The target is a DUF2240 family protein from a Candidatus Bathyarchaeota archaeon.

Target sequence: MTDISKFNDKELAFLRIICSSEHKHISQDVVREKLVEAEIIDPDEFKDLKKGLLYSGVIGIVYGNITLEKEEISDLLTI

Starting nanobody, numbered sequentially along the chain: QVQLQESGGGLVQPGGSLRLSCAASGTKYIIVFMGWYRQAPGKERELVASILLRSGMKYAESVEGRFTISRDNVKNTLYLQMNSLKPEDTAMYYCRDPIFGSWGQGTQVTVSS

Modelled complex:
């Protein structure tokens, strides 16, 4: 059963930001800023966090915006 | 929009304790990150403590060892246990999902002898 345990808390925070954004598209700079400002990550952690989600096909990047590539993630994060 | 309601503030003597609560509503998604912030008169808001869903607690240096953040994921409620309170802890305290939350009214904590 797919559940949130497949993701660590930092990945869940990342994905939660994408899922709640308008049309599930958001600037990667904005995602980084939100995660760093909230002290969820250090600035140097963003690249690897993003890369992991890109590699697994969970997210994509289009013109500097992060997109959600697996719609089931949205349902997984729904209460 | 995430809606957050702070409560539990009050007036206490130095060395006293308070427990703040923050109830979250108004979203269909789980809230992964929540934090407590405070703002004293004439100062900028500062992060006091934060917690991720399962782990990843952080504390401001000035409160470490005295404050404990926790959450009840079933109730979508965040808590801040404040012990050994000092006059410098006097501030308006806010809880926030920094991703989607606007600043609410806050709850006042006043520590004075």
């Amino acid at each position: 059963m797919t559940d949130i345990s497949k993701f660590n808390d930092k990945e869940l925070a990342f994905l939660r930001i994408i899922c709640s954004s308008e049309h599930k598209h958001i600037s990667q700079d904005v995602v980084r800023e939100k995660l760093v400002e909230a002290e969820i990550i250090d600035p140097d952690e963003f690249k690897d966090l993003k890369k992991g989600l890109l590699y697994s096909g969970v997210i994509g990047i289009v013109y500097g915006n992060i997109t959600l590539e697996k719609e089931e993630i949205s349902d997984l994060l729904t209460i | 929009q995430v809606q957050l309601q702070e409560s539990g503030g009050g007036l206490v003597q130095p060395g006293g304790s308070l427990r703040l609560s923050c109830a979250a509503s108004g979203t269909k998604y789980i809230i992964v990150f929540m934090g407590w912030y405070r703002q004293a008169p004439g100062k900028e808001r500062e992060l006091v403590a934060s917690i991720l869903l399962r782990s990843g607690m952080k504390y401001a240096e000035s409160v470490e060892g005295r404050f404990t953040i926790s959450r009840d994921n079933v109730k979508n409620t965040l808590y801040l246990q404040m012990n050994s309170l000092k006059p410098e802890d006097t501030a308006m305290y806010y809880c926030r999902d920094p991703i989607f939350g606007s600043w609410g009214q806050g709850t006042q904590v006043t520590v004075s002898s």

The structures and binding effects here are computed, so they are plausible estimates and not measurements.

The first mutant combines Thr27Asn and Phe33Asn in CDR1, and it comes out behind the starting design in the prediction. Thr27 hydrogen-bonds to the target's Arg16, while Phe33 rests against its Ala38 and Ile40. With both replaced, no reliable binding pose emerges. Asparagine seems a poor partner for that greasy patch, but either mutation could be responsible.

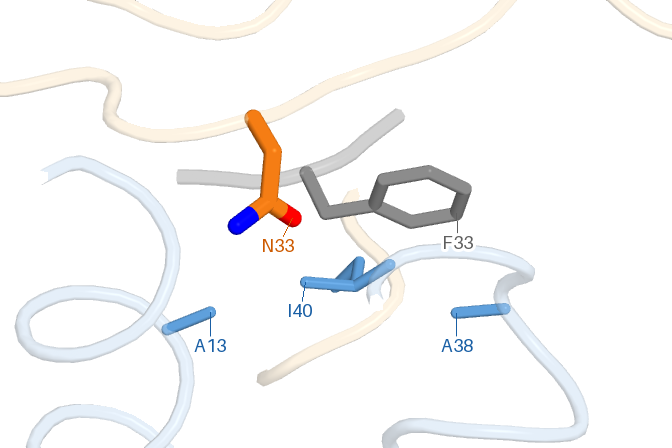
Phe33Asn near target Ala13, Ala38 and Ile40, with the old side chain gray, the new one orange and target residues blue. Dashes in these pictures mark polar contacts in a single prediction; a bond that most other predictions lack is treated as absent in the text.

Phe100Tyr, in CDR3, comes out level with the start. Phenylalanine lies against the target's Arg16, Ile17 and Ser20. Tyrosine keeps the Ser20 contact and trades the other packing for a hydrogen bond to the Ile17 backbone, apparently an even exchange.

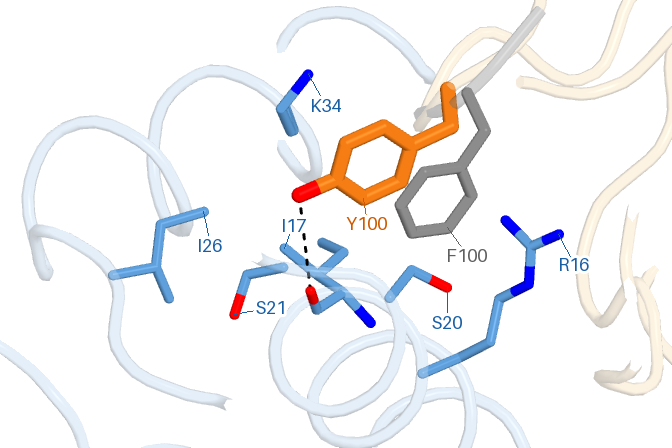
Phe100Tyr with target Arg16, Ile17, Ser20 and Lys34.

With Ser50Leu in CDR2, the prediction again hardly moves. Serine only grazes the target's Ala38, and leucine merely brushes Ala38 and Glu39. Elsewhere, the binder's Phe33 gains packing and Lys58 gains a salt bridge, while its Lys28 and Tyr29 lose contacts. The starting design stays.

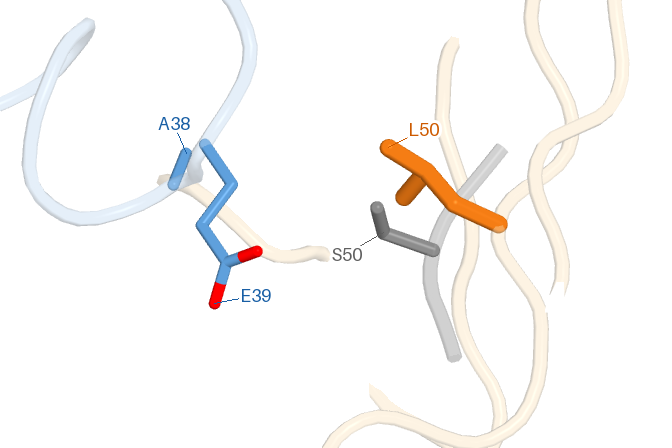
Ser50Leu beside target Ala38 and Glu39.

Lys28Trp, in CDR1, falls behind. Lys28 makes a backbone-to-backbone hydrogen bond with Ile79, the target's last residue, and the mutant has no dependable pose. Tryptophan could in principle make the same bond, so the contact alone doesn't explain the loss.

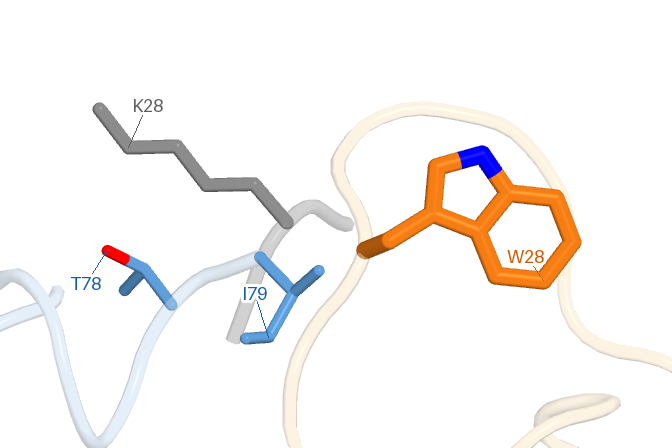
Lys28Trp beside target Thr78 and Ile79.

Phe100Asn roughly ties with the start and is set aside. The ring's packing on the target's Arg16, Ile17 and Ser20 gives way to a hydrogen bond with Ser20, and the binder's Asp97 loses its salt bridge to Arg16. Position 100 seems able to trade packing for a polar contact.

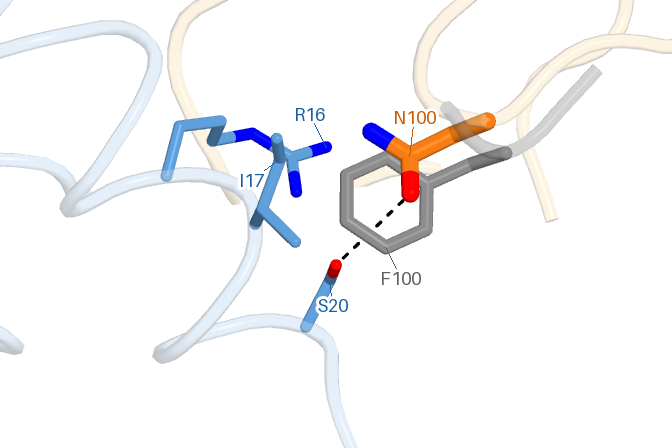
Phe100Asn with target Arg16, Ile17 and Ser20.

Pairing Val32Phe in CDR1 with Phe100Ile puts the design behind, without a convincing pose. Val32 sits against Leu12, Ala13 and Arg16 on a target helix, where a large ring may not fit. Isoleucine at 100 offers neither a ring nor a polar side chain, though, and the two effects can't be separated.

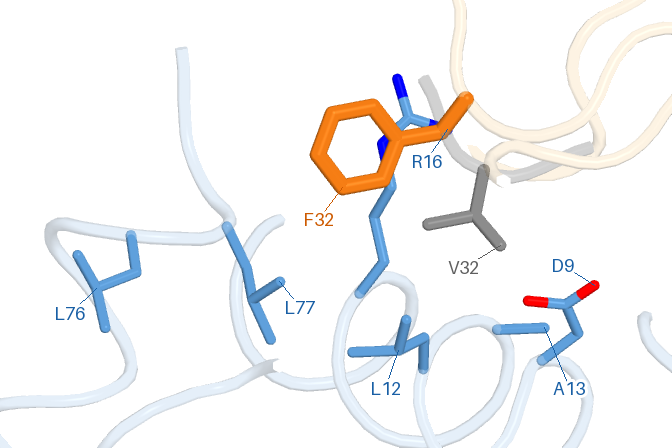
Val32Phe among target Leu12, Ala13, Arg16 and Leu77.

Tyr29Pro with Ile31Phe, both in CDR1, also trails in the prediction, and its placement is uncertain. Ile31 only skims the target's Arg16. Tyr29 does much more, packing on the target's Arg16, Cys19 and Leu77 and hydrogen-bonding to Ser74 and the Cys19 backbone. Proline removes that side chain and restricts the loop, making it the likelier, though unproven, cause.

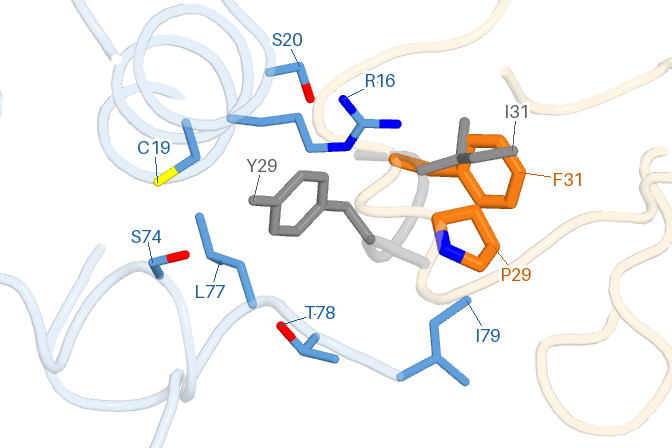
Tyr29Pro and Ile31Phe laid onto the earlier design's pose, near target Arg16, Cys19, Ser74 and Leu77.

Val32Ile with Leu53Val comes out ahead and becomes the best design so far. Ile32 meets the same target residues as valine, Leu12, Ala13 and Arg16, with an extra carbon that may fill the space better. In CDR2, Val53 settles against the target's Ile4, which leucine only brushed. The binder's Ser55 gains a hydrogen bond to the target's Asp9, while Arg54 loses its salt bridge there. Neither mutation can take sole credit.

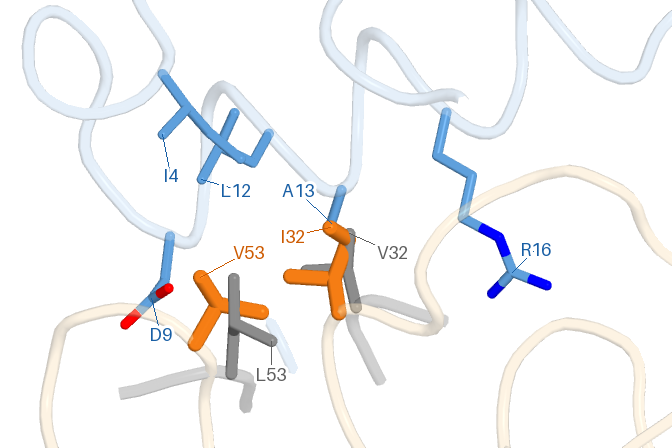
Val32Ile and Leu53Val with target Ile4, Asp9, Leu12, Ala13 and Arg16.

On this new background, Leu52Arg with Phe100Ile comes out behind, and no clear pose forms. Leu52, in CDR2, packs on the target's Asp9, and Phe100 on its Arg16, Ile17 and Ser20. Arginine might seem a natural partner for aspartate, but the pair of mutations shows no benefit. Phe100Ile is again a suspect, without having been tested alone.

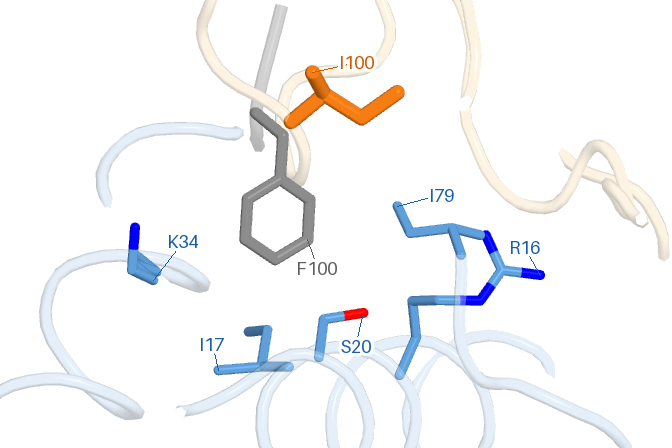
Phe100Ile near target Arg16, Ile17, Ser20 and Lys34.

Arg54Leu, in CDR2, moves ahead in the prediction and is kept. Arginine hydrogen-bonds to the backbone of the target's Ser5 and Phe7 and packs on Ser5, Asp9 and Leu12. Leucine gives up those bonds and nestles against Asn8, Asp9 and Leu12, preserving the backbone hydrogen bond to Asp9. A compact hydrophobic side chain appears to suit this spot, even beside an acid.

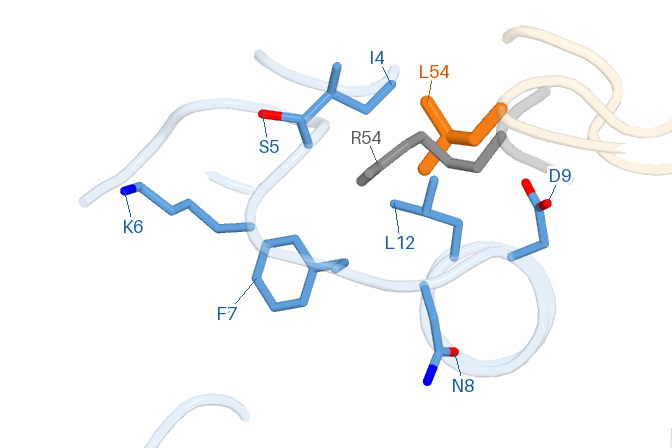
Arg54Leu with target Ser5, Phe7, Asn8, Asp9 and Leu12.

Lys28Thr lands far behind the best design so far, with no trustworthy pose. By now Lys28 packs on the target's Thr78 as well as bonding to the Ile79 backbone. Since both tryptophan and threonine fare poorly, lysine's slim, flexible chain may be what fits beside the target's tail.

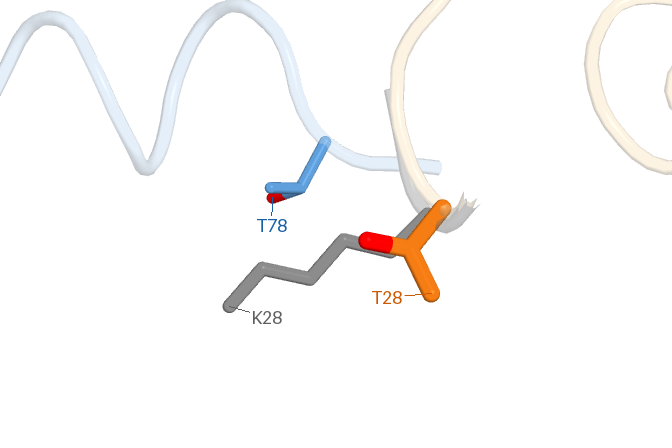
Lys28Thr next to target Thr78.

Pro98Gly, in CDR3, comes out ahead and is carried forward. Proline packs on the target's Ala38, which glycine scarcely reaches, but the binder's Phe33 now packs there. Its Val53 also gains a backbone hydrogen bond to the target's Asp9, while the contacts of Tyr29 shift. A more flexible loop may let the rest of the binder seat better.

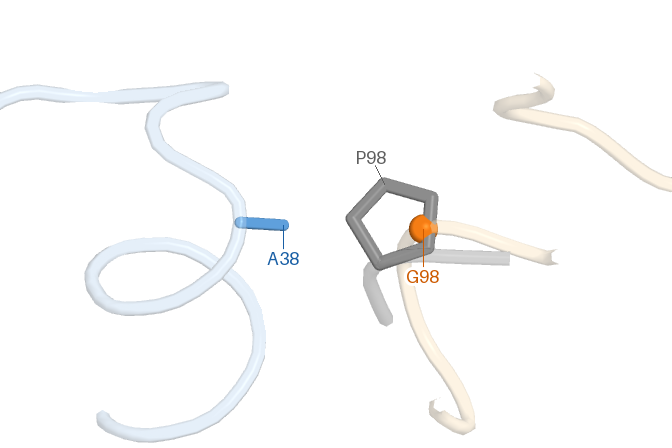
Pro98Gly next to target Ala38.

The prediction puts Tyr29Phe far behind and finds no reliable pose for it. Tyr29 packs on the target's Arg16, Cys19 and Leu77 and hydrogen-bonds to its Ser74. Phenylalanine lacks only the hydroxyl, which suggests that this polar anchor matters greatly and the ring alone is not enough.

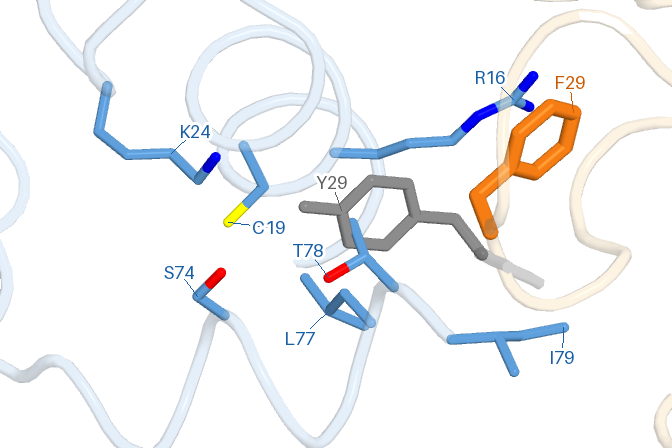
Tyr29Phe among target Arg16, Cys19, Ser74 and Leu77.

Leu54Glu drops far behind too. Where leucine packs on the target's Asn8, Asp9 and Leu12, glutamate makes no lasting contact, and the binder's Val53 and Ser55 lose their backbone hydrogen bonds to Asp9. Repulsion between the two acids is a likely reason, and new hydrogen bonds from CDR1 don't compensate.

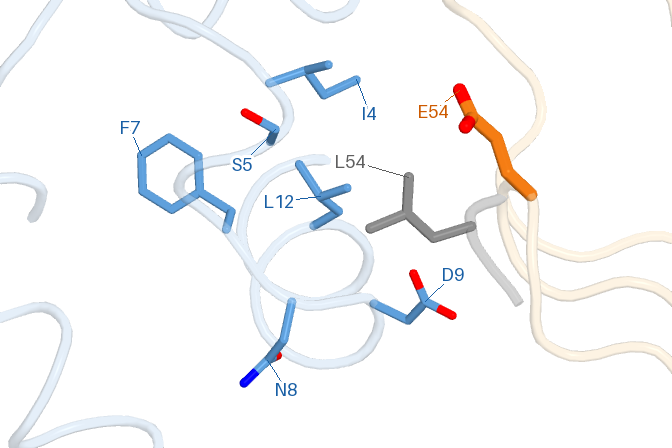
Leu54Glu near target Asn8, Asp9 and Leu12.

Combining Leu54Tyr with Ser55His leaves the design well behind, by a large margin. Both positions keep their backbone hydrogen bonds to the target's Asp9, and tyrosine still packs on Asp9 and Leu12, though no longer on Asn8. The rings may crowd this turn, but such small contact changes don't account for so large a drop.

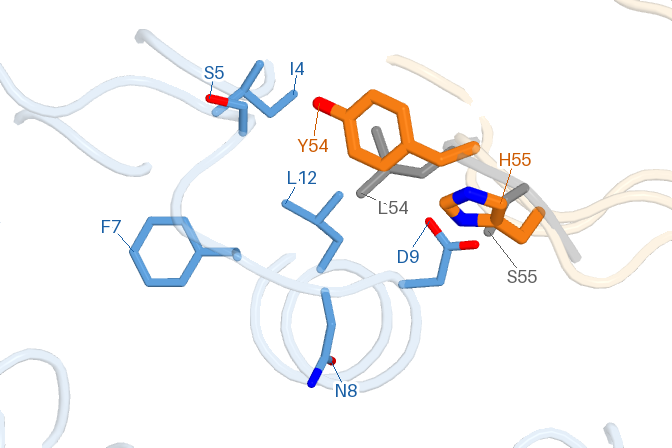
Leu54Tyr and Ser55His with target Asn8, Asp9 and Leu12.

Ile32Lys with Leu54Arg is far behind in the prediction and has no credible pose. Both mutations put charges where hydrophobic side chains pack on the target's Leu12. Arginine at 54 was compatible with a pose earlier, so suspicion falls more on Lys32, which would sit beside the target's positively charged Arg16.

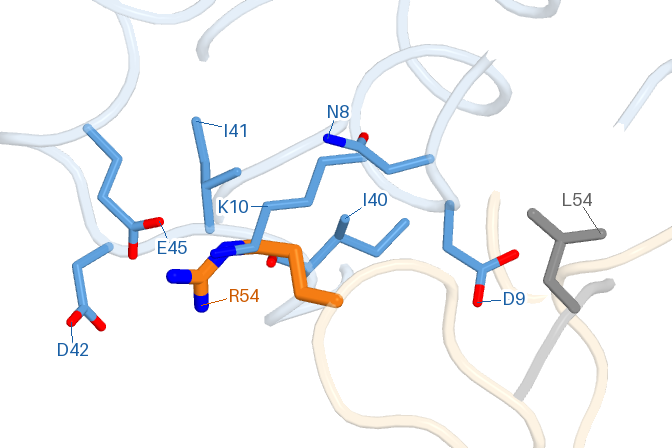
Leu54Arg in the mutant laid onto the earlier design's pose, near target Asn8, Asp9 and Lys10.

Phe33Leu with Leu52Met pulls ahead and becomes the best design so far. Leu33 keeps the ring's contact with the target's Ile40 but lets go of Ala38, while Met52 packs on Asp9 and Ile40 just as leucine did. The pair may fit around Ile40 more comfortably, although the contacts show no obvious gain and neither mutation is tested alone.

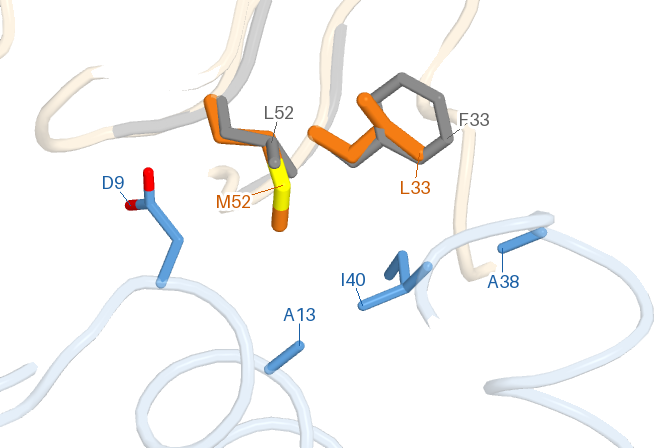
Phe33Leu and Leu52Met with target Asp9, Ala38 and Ile40.

Ile32Leu comes out far behind. Leucine touches the same target residues, Leu12, Ala13 and Arg16, but the binder's Val53 loses both its backbone hydrogen bond to Asp9 and its packing on Leu12. Isoleucine and valine branch right next to the backbone and leucine one carbon further out, so this difference in shape may unsettle the neighboring CDR2.

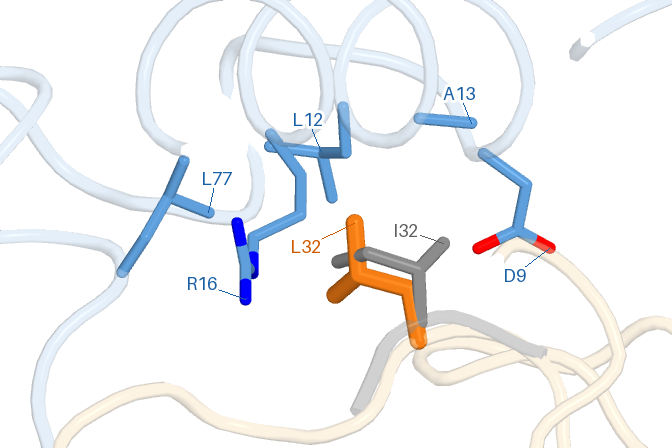
Ile32Leu with target Asp9, Leu12, Ala13 and Arg16.

Leu33His slips behind in the prediction and is dropped. Histidine reaches the target's Ala38 as well as Ile40, while the binder's Phe100 loses its packing on the target's Lys34. A polar ring probably suits this hydrophobic patch less well, even though it touches more of it.

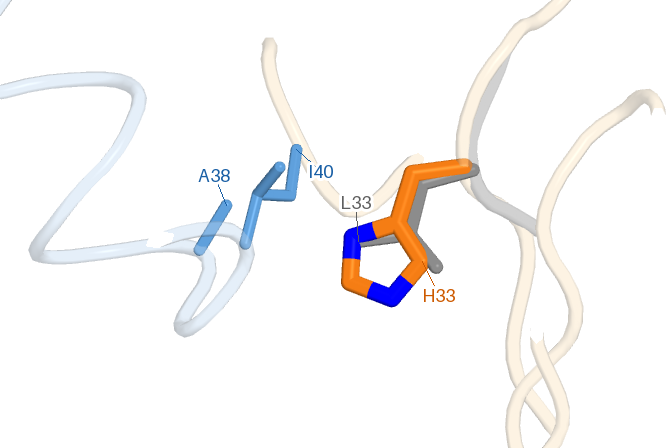
Leu33His beside target Ala38 and Ile40.

The best design overall carries Val32Ile, Phe33Leu, Leu52Met, Leu53Val, Arg54Leu and Pro98Gly. It comes out far ahead of the start in the prediction, with a confidently modelled interface.

Final sequence: QVQLQESGGGLVQPGGSLRLSCAASGTKYIIILMGWYRQAPGKERELVASIMVLSGMKYAESVEGRFTISRDNVKNTLYLQMNSLKPEDTAMYYCRDGIFGSWGQGTQVTVSS

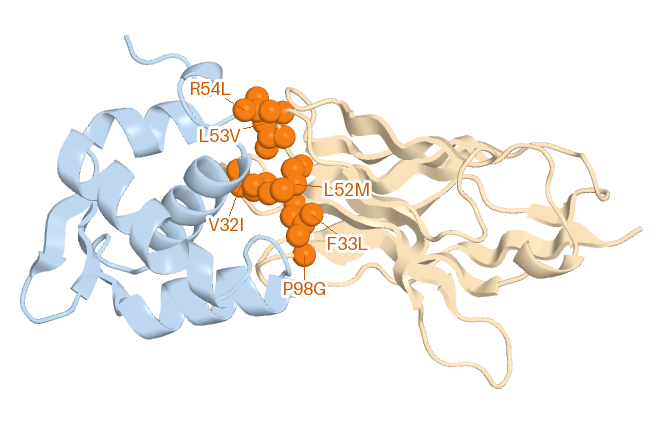
The final complex, with the target pale blue, the binder pale orange and the side chains that differ from the start as orange spheres.

Against this target, the predictions favor a CDR1 that holds the target's tail through backbone hydrogen bonds, from the binder's Lys28 to Ile79 and from its Ile30 to Leu77. Lysine is preferred at 28, and position 29 needs tyrosine, hydroxyl included, to reach the target's Ser74. Position 32 does best with isoleucine, and works with valine, against the target's Leu12, Ala13 and Arg16.

In CDR2, they favor backbone hydrogen bonds from binder positions 53 to 56 to the target's Asp9, with Val53 and Leu54 covering its Leu12. Hydrophobic side chains at binder positions 33, 52 and 99 surround the target's Ile40. In CDR3, glycine beats proline at 98, and position 100 accepts phenylalanine, tyrosine or asparagine.

The clearest things to avoid are tryptophan or threonine at 28, phenylalanine at 29, leucine at 32, histidine at 33 and glutamate at 54. Large or charged residues at 32, rings at 54 and 55, and isoleucine at 100 also look unfavorable in the predictions, though they appear only in double mutants.